Mutations in a minibinder designed against the antidote protein HigA

The target was the bacterial addiction module antidote protein HigA.

Target sequence: MKMHNPPHPGLVLREYIEGMKIGEVAQKLGVSRISLSRILNGKTAITPEMATRIGLALNNSPSMWLGMQADYDLWQIEQNQTFHITPIYA

Starting binder sequence: DEEEELIELLVKKLKKILNHFGVEIDEDDLKEIVRAMMEDPDQQYTKAQKILVKRVKDSASPREIKTIVELIVSLYNFFFINQ

Structure prediction before any mutation:
């Protein structure tokens, strides 16, 4: 079994808040409904500030959310870009 | 009972999350992980990691395993502590 194409962390967040009204969750996070909705649909990155808000609201680690976002972002780069960079030698 | 219903709820949510990651692990293995965390709350991460590694070590990188273990523990604590 192999993991490919890590999900946007917004898709994971949806499982935590399933059954709750998005507007109420946004209010508890202190953000607009639109901002939360874009994250839940994978349209906007979870920033360090948003990861902190989510971590406080769900009583879990902000670094978990940021780590998932980083994994997603690095995968997107890997699929869409190629770099020709050689290691720097001292 | 209520405990078994909560275990089944958590297993369903974990399967949905793992499907997002493209990871397939059967329900019995997920139940084993959840029960191990319930039996030893002070070592949830270690218990979950030990079982998960045995099931996916040849198909998932150490980075992927770390992320999945963190998610399992986080989701467990969110639903079991807040319920």
């Amino acid at each position: 079994m192999k993991m490919h194409n890590p999900p946007h962390p917004g898709l994971v967040l949806r499982e935590y808040i399933e059954g709750m009204k998005i507007g109420e969750v946004a209010q508890k996070l202190g953000v607009s409904r639109i901002s939360l909705s874009r994250i839940l649909n994978g349209k906007t990155a979870i920033t360090p500030e948003m990861a902190t808000r989510i971590g406080l609201a769900l009583n879990n680690s902000p670094s978990m959310w940021l780590g998932m976002q980083a994994d997603y972002d690095l995968w997107q780069i890997e699929q869409n870009q190629t770099f020709h960079i050689t290691p720097i030698y001292a | 009972d209520e405990e078994e219903e909560l275990i089944e709820l958590l297993v369903k949510k974990l399967k949905k999350i793992l499907n997002h990651f493209g990871v397939e692990i059967d329900e019995d293995d997920l139940k084993e992980i959840v029960r191990a965390m319930m039996e030893d709350p002070d070592q949830q991460y270690t218990k979950a990691q030990k079982i998960l590694v045995k099931r996916v070590k040849d198909s998932a990188s150490p980075r992927e395993i770390k992320t999945i273990v963190e998610l399992i523990v986080s989701l467990y604590n969110f639903f079991f502590i807040n319920q």

Every structure and every effect on binding described here was predicted by computation, not measured.

The first trial was F21Y/F78M. Binder F21, in helix 1, lay against target M3 and P7, and binder F78, in helix 4, against target Y16 and L58. Predicted affinity was about the same, so the starting design remained the reference, the best design so far. The tyrosine additionally reached target P6 and V12, while the methionine kept Y16 but lost L58. A gain may have offset a loss, or neither mattered much.

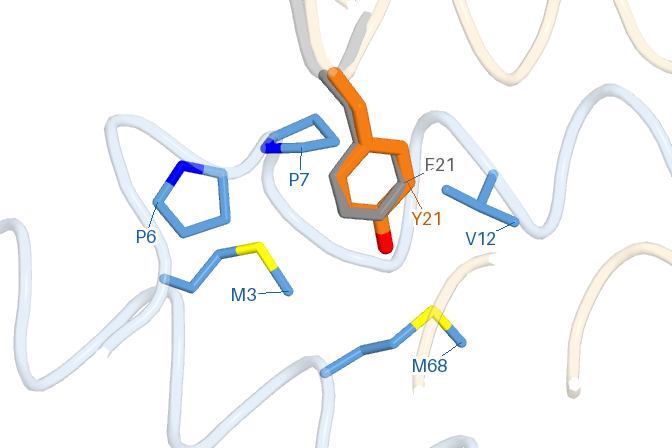
F21Y beside target M3, P6, P7, V12 and M68, with the old side chain gray, the new one orange and target residues blue. These views use one predicted model apiece and draw its polar contacts as dashes; the text goes by what most predictions agree on, which may be fewer bonds.

Trial 2 was K16R/F21E/A60R/R63K. Binder K16 formed salt bridges with target E15 and E18, F21 covered M3 and P7, A60 grazed M1, and R63 paired with D71. The variant underperformed in silico. The new arginine at 16 kept its bridges and the one at 60 only brushed target H4, but the glutamate lost M3 and the lysine held no stable contact. A charge on a nonpolar patch and the lost D71 bridge were both plausible costs.

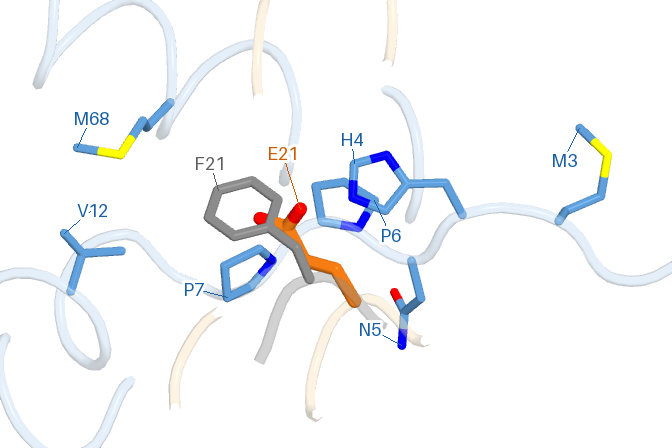
F21E with target M3, H4, N5, P6, P7, V12 and M68.

In trial 3, E24D/E64N, binder E24 had no lasting contact with the target, and E64 rested on target M3. The pair was predicted to weaken binding. The aspartate stayed clear of the target and the asparagine still touched M3, so the contacts did not explain the result.

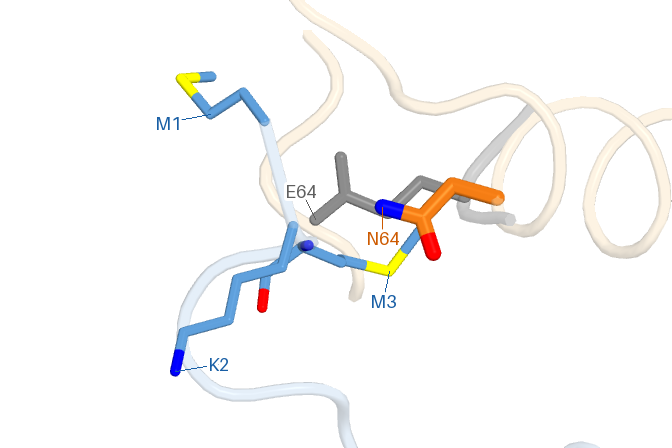
E64N near target M1, K2 and M3.

Trial 4, F21P/L71I, replaced the binder ring over target M3 and P7 and the leucine against target M64 and M68. Predicted affinity was lower. The proline merely skimmed target H4 and N5, and the isoleucine retained only M68. Proline removed an aromatic surface and lacks the backbone NH that helices use, making it a likely cause.

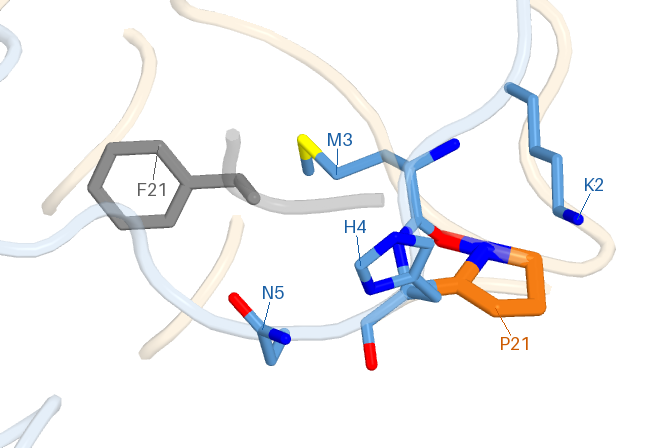
F21P with target K2, M3, H4 and N5, the old binder superimposed on the new pose.

Trial 5 was I17V/R63K. Binder I17 touched target V12 and E15, and R63 bridged to target D71. The variant was level with the reference by the score. The smaller valine lost V12, while the lysine this time kept the D71 bridge and also met target K2 and M3. Lysine at 63 was therefore not necessarily a liability.

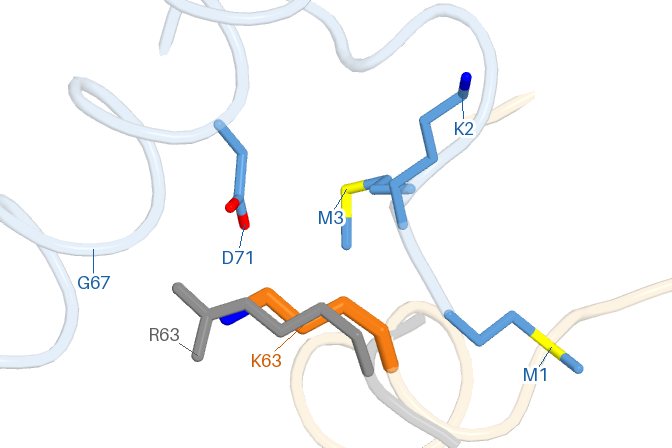
R63K among target M1, K2, M3, G67 and D71.

Trial 6, I68Q/F78Q, changed a binder isoleucine with no persistent target contact and the phenylalanine against target Y16 and L58. Predicted binding was essentially unchanged. Binder Q68 made no stable contact either, and Q78 traded nonpolar packing for a hydrogen bond to the backbone of target Y16. As in the first trial, an aromatic ring seemed dispensable at 78.

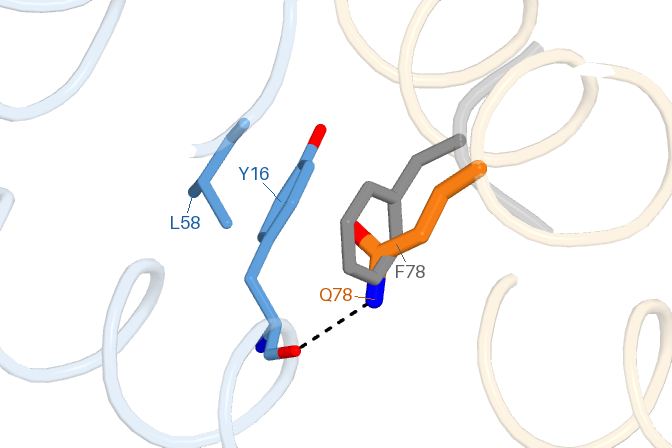
F78Q beside target Y16 and L58.

In trial 7, K16R/E64M, binder K16 paired with target E15 and E18, and E64 lay on target M3. The variant outperformed in silico and became the reference. Both new residues kept the same partners, while binder L71 gained target V12 and binder F79 gained Y16. Arginine suits a pair of carboxylates, and methionine is a more natural neighbor for M3 than glutamate, but the trial did not separate their effects.

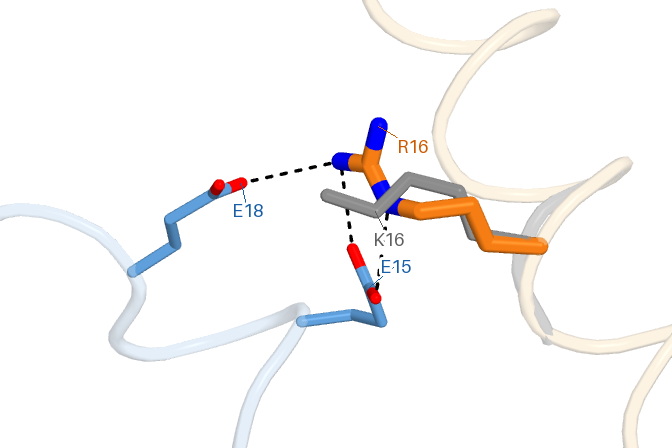
K16R with target E15 and E18.

Trial 8 was H20L/S74D. Binder H20 sat against target P7 and L11, while S74 hydrogen-bonded to target Y16 and N60 and touched M64. The mutations were predicted to strengthen binding, and this design became the reference. The leucine extended its reach to target V12, and the aspartate kept the hydrogen bonds while packing more against Y16 and N60. A better match to the nonpolar patch, a closer polar fit, or both could have been responsible.

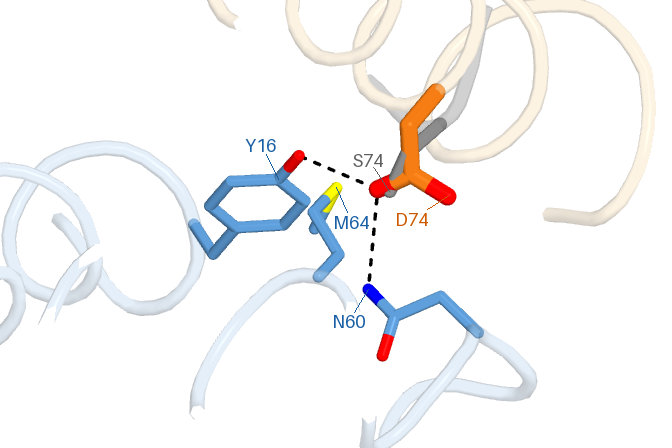
S74D with target Y16, N60 and M64.

Trial 9, L20P/F78Y, altered the binder leucine on target P7, L11 and V12 and the phenylalanine on target Y16 and L58. It was inferior by the score. The tyrosine kept both partners, whereas the proline had no lasting hold on the target. Uncovering that patch, perhaps with distortion of helix 1, was the likelier cause.

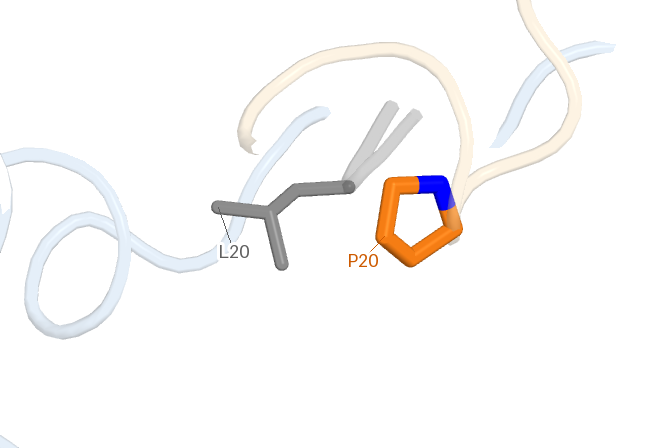
L20P, with the old binder superimposed on the new pose and no target residue near enough to draw.

Trial 10 was L20W/G22N/L75I/F78I. Binder L20 covered target P7, L11 and V12, G22 grazed H4, L75 and F78 both touched Y16, and F78 also met L58. Predicted affinity hardly moved, and the reference stood. The tryptophan kept P7 and L11, the asparagine hydrogen-bonded to the H4 backbone, and both isoleucines stayed on Y16, although L58 was lost. These nonpolar sites appeared to accept side chains of differing shapes.

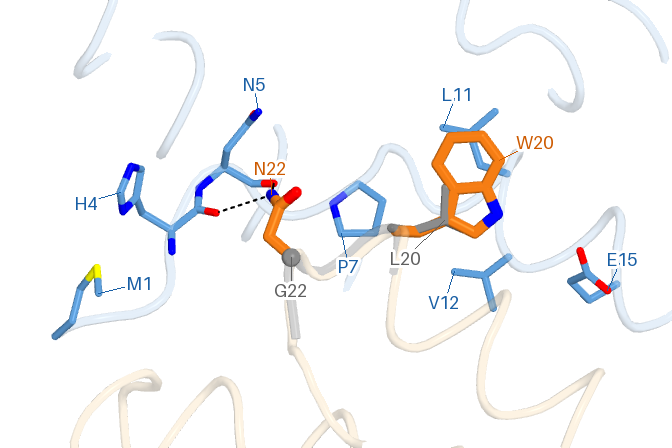
L20W and G22N with target M1, H4, N5, P7, L11, V12 and E15.

Trial 11 was F21Y/D58H/R63H/D74S. In the reference, binder F21 touched only target P7, D58 had no stable contact, R63 bridged to D71, and D74 hydrogen-bonded to Y16 and N60. The variant was superior by the score and became the new reference. The tyrosine reached target M3 as well as P7, and binder H63 hydrogen-bonded to D71 while lying against M1 and M3. The restored serine kept its hydrogen bonds, binder T67 gained target M3, and H58 stayed out of contact. Fuller coverage of the target's N-terminal methionines may have helped, though no single mutation could be credited.

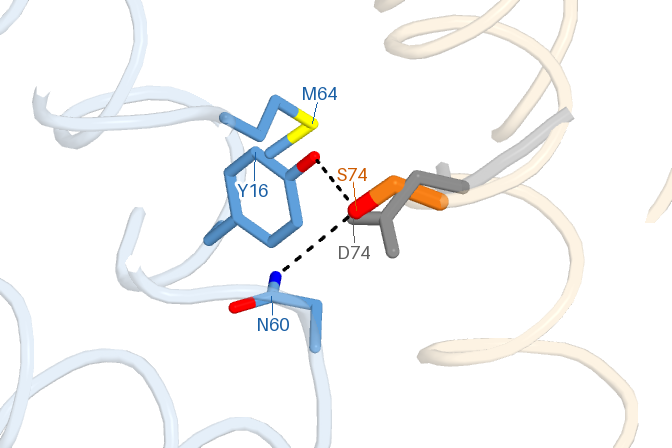
D74S with target Y16, N60 and M64.

Trial 12, T67V/L71W/S74I/F78W, lay entirely in helix 4. Binder T67 touched target M3, L71 sat among V12, M64 and M68, S74 hydrogen-bonded to Y16 and N60, and F78 met Y16, M20 and L58. Predicted affinity was far lower. The valine added target M68, and both tryptophans made hydrogen bonds involving backbone atoms with Y16. However, binder W71 lost V12 and M68, W78 lost M20, and I74 could not supply the serine's hydrogen bonds. Crowding and unsatisfied polar groups probably outweighed the added nonpolar surface.

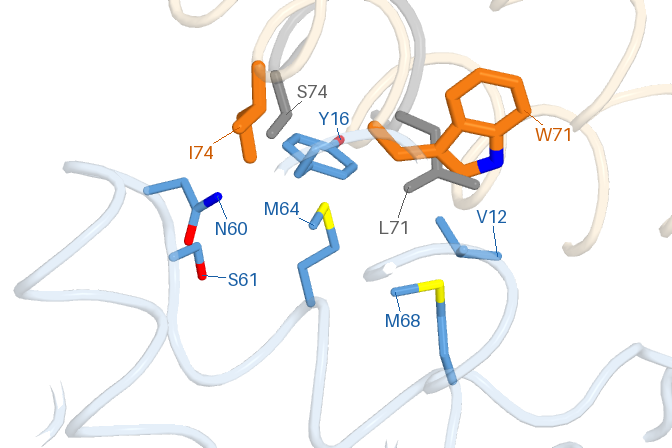
S74I and L71W with target V12, Y16, N60, S61, M64 and M68.

Trial 13 was R16P/F78R/F79W/N82R. Binder R16 bridged to target E15 and E18, F78 lay on Y16, M20 and L58, F79 touched Y16, and N82 brushed L58 and N59. The variant underperformed by a wide margin in silico. The binder could not be placed reliably, so no new contacts could be assigned. A proline within helix 1, lost salt bridges and a charge beside nonpolar residues were all possible causes.

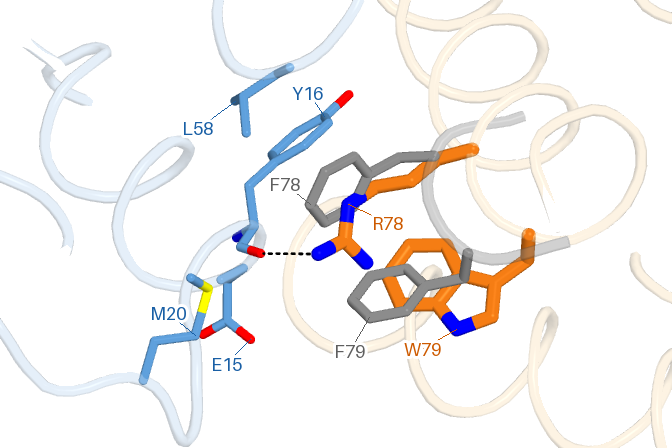
F78R and F79W with target E15, Y16, M20 and L58.

In trial 14, R55K/L71I, binder R55 had no regular target partner, and L71 touched target V12, M64 and M68. Predicted binding stayed about level, and neither mutation was kept. The lysine remained out of contact, and the isoleucine held V12 and M68 but not M64. This tolerance suggested that the proline had been the larger problem in trial 4.

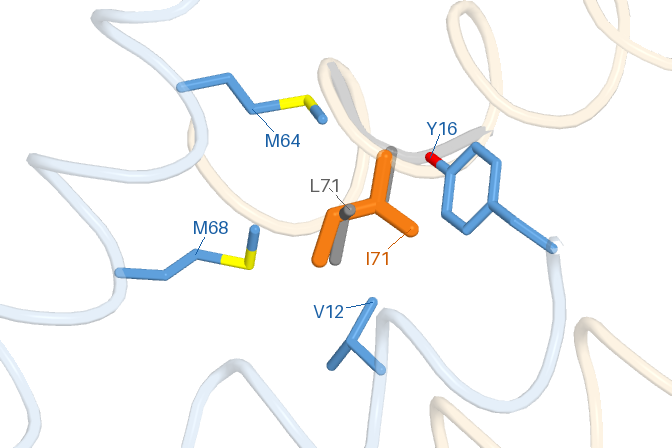
L71I with target V12, Y16, M64 and M68.

Trial 15 was L10V/K13R. Binder L10 made no sustained target contact, while K13 formed salt bridges with target E15 and E18 and a hydrogen bond to the E15 backbone. The variant matched the reference in silico without replacing it. The valine stayed off the target. The arginine lost the salt bridges but lay against both glutamates and hydrogen-bonded to their backbones, apparently an even exchange.

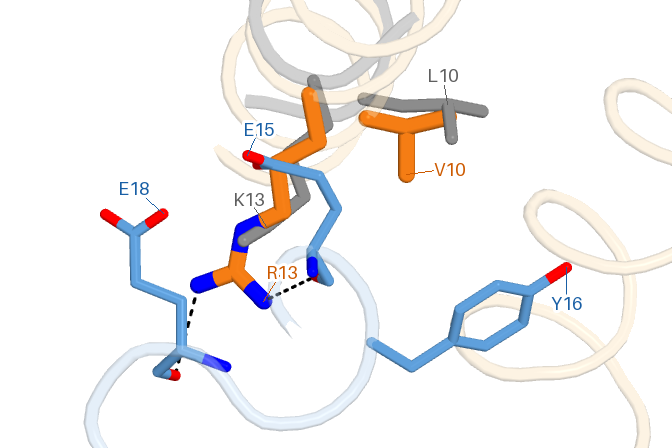
K13R and L10V with target E15, Y16 and E18.

Trial 16 was R16F/Y21F/F78Y/N82S. Binder R16 paired with target E15 and E18, Y21 covered M3 and P7, F78 met Y16, M20 and L58, and N82 grazed L58 and N59. The set was predicted to weaken binding. Binder F16 touched E15 without salt bridges, F21 lost M3, Y78 lost M20 but hydrogen-bonded to the Y16 backbone, and S82 only skimmed N59. Binder M64 and T67 also left target M3. Lost charge pairing and poorer coverage of M3 were the likely costs.

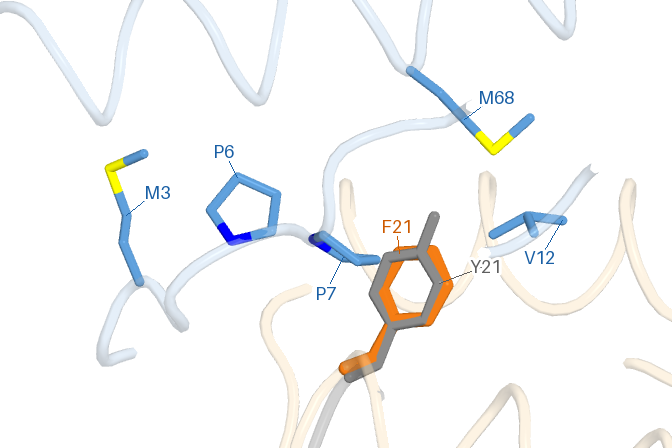
Y21F with target M3, P6, P7, V12 and M68.

The best design overall was that of trial 11, which differed from the start by K16R/H20L/F21Y/D58H/R63H/E64M. It was far superior to the starting binder by the score, and its interface was predicted with confidence.

Final binder sequence: DEEEELIELLVKKLKRILNLYGVEIDEDDLKEIVRAMMEDPDQQYTKAQKILVKRVKHSASPHMIKTIVELIVSLYNFFFINQ

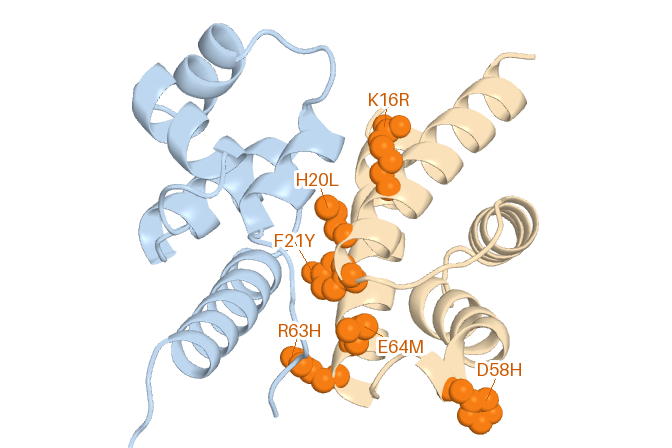
The whole final complex, with the target pale blue, the binder pale orange and side chains that differ from the start as orange spheres.

Against HigA, the predictions favored a binder that presented helices 1 and 4. On helix 1, they favored basic residues at 13 and 16 facing target E15 and E18, a sizeable nonpolar residue at 20 over P7 and L11, and an aromatic ring at 21 over M3 and P7. On helix 4, the best design covered target M3 with binder H63, M64 and T67, with the histidine also hydrogen-bonding to target D71. Position 71 suited leucine or isoleucine against target V12 and M68, and 74 suited a small hydrogen-bonding residue, serine or aspartate, facing Y16 and N60. Binder L75, F78 and F79 gathered around target Y16, although 78 also tolerated methionine, isoleucine and glutamine.

The predictions disfavored designs with proline in helix 1, a charge at 21 or 78, no positive charge at 16, or bulky nonpolar replacements at 71 and 74. Because every trial combined mutations, these preferences remain inferences from groups of changes.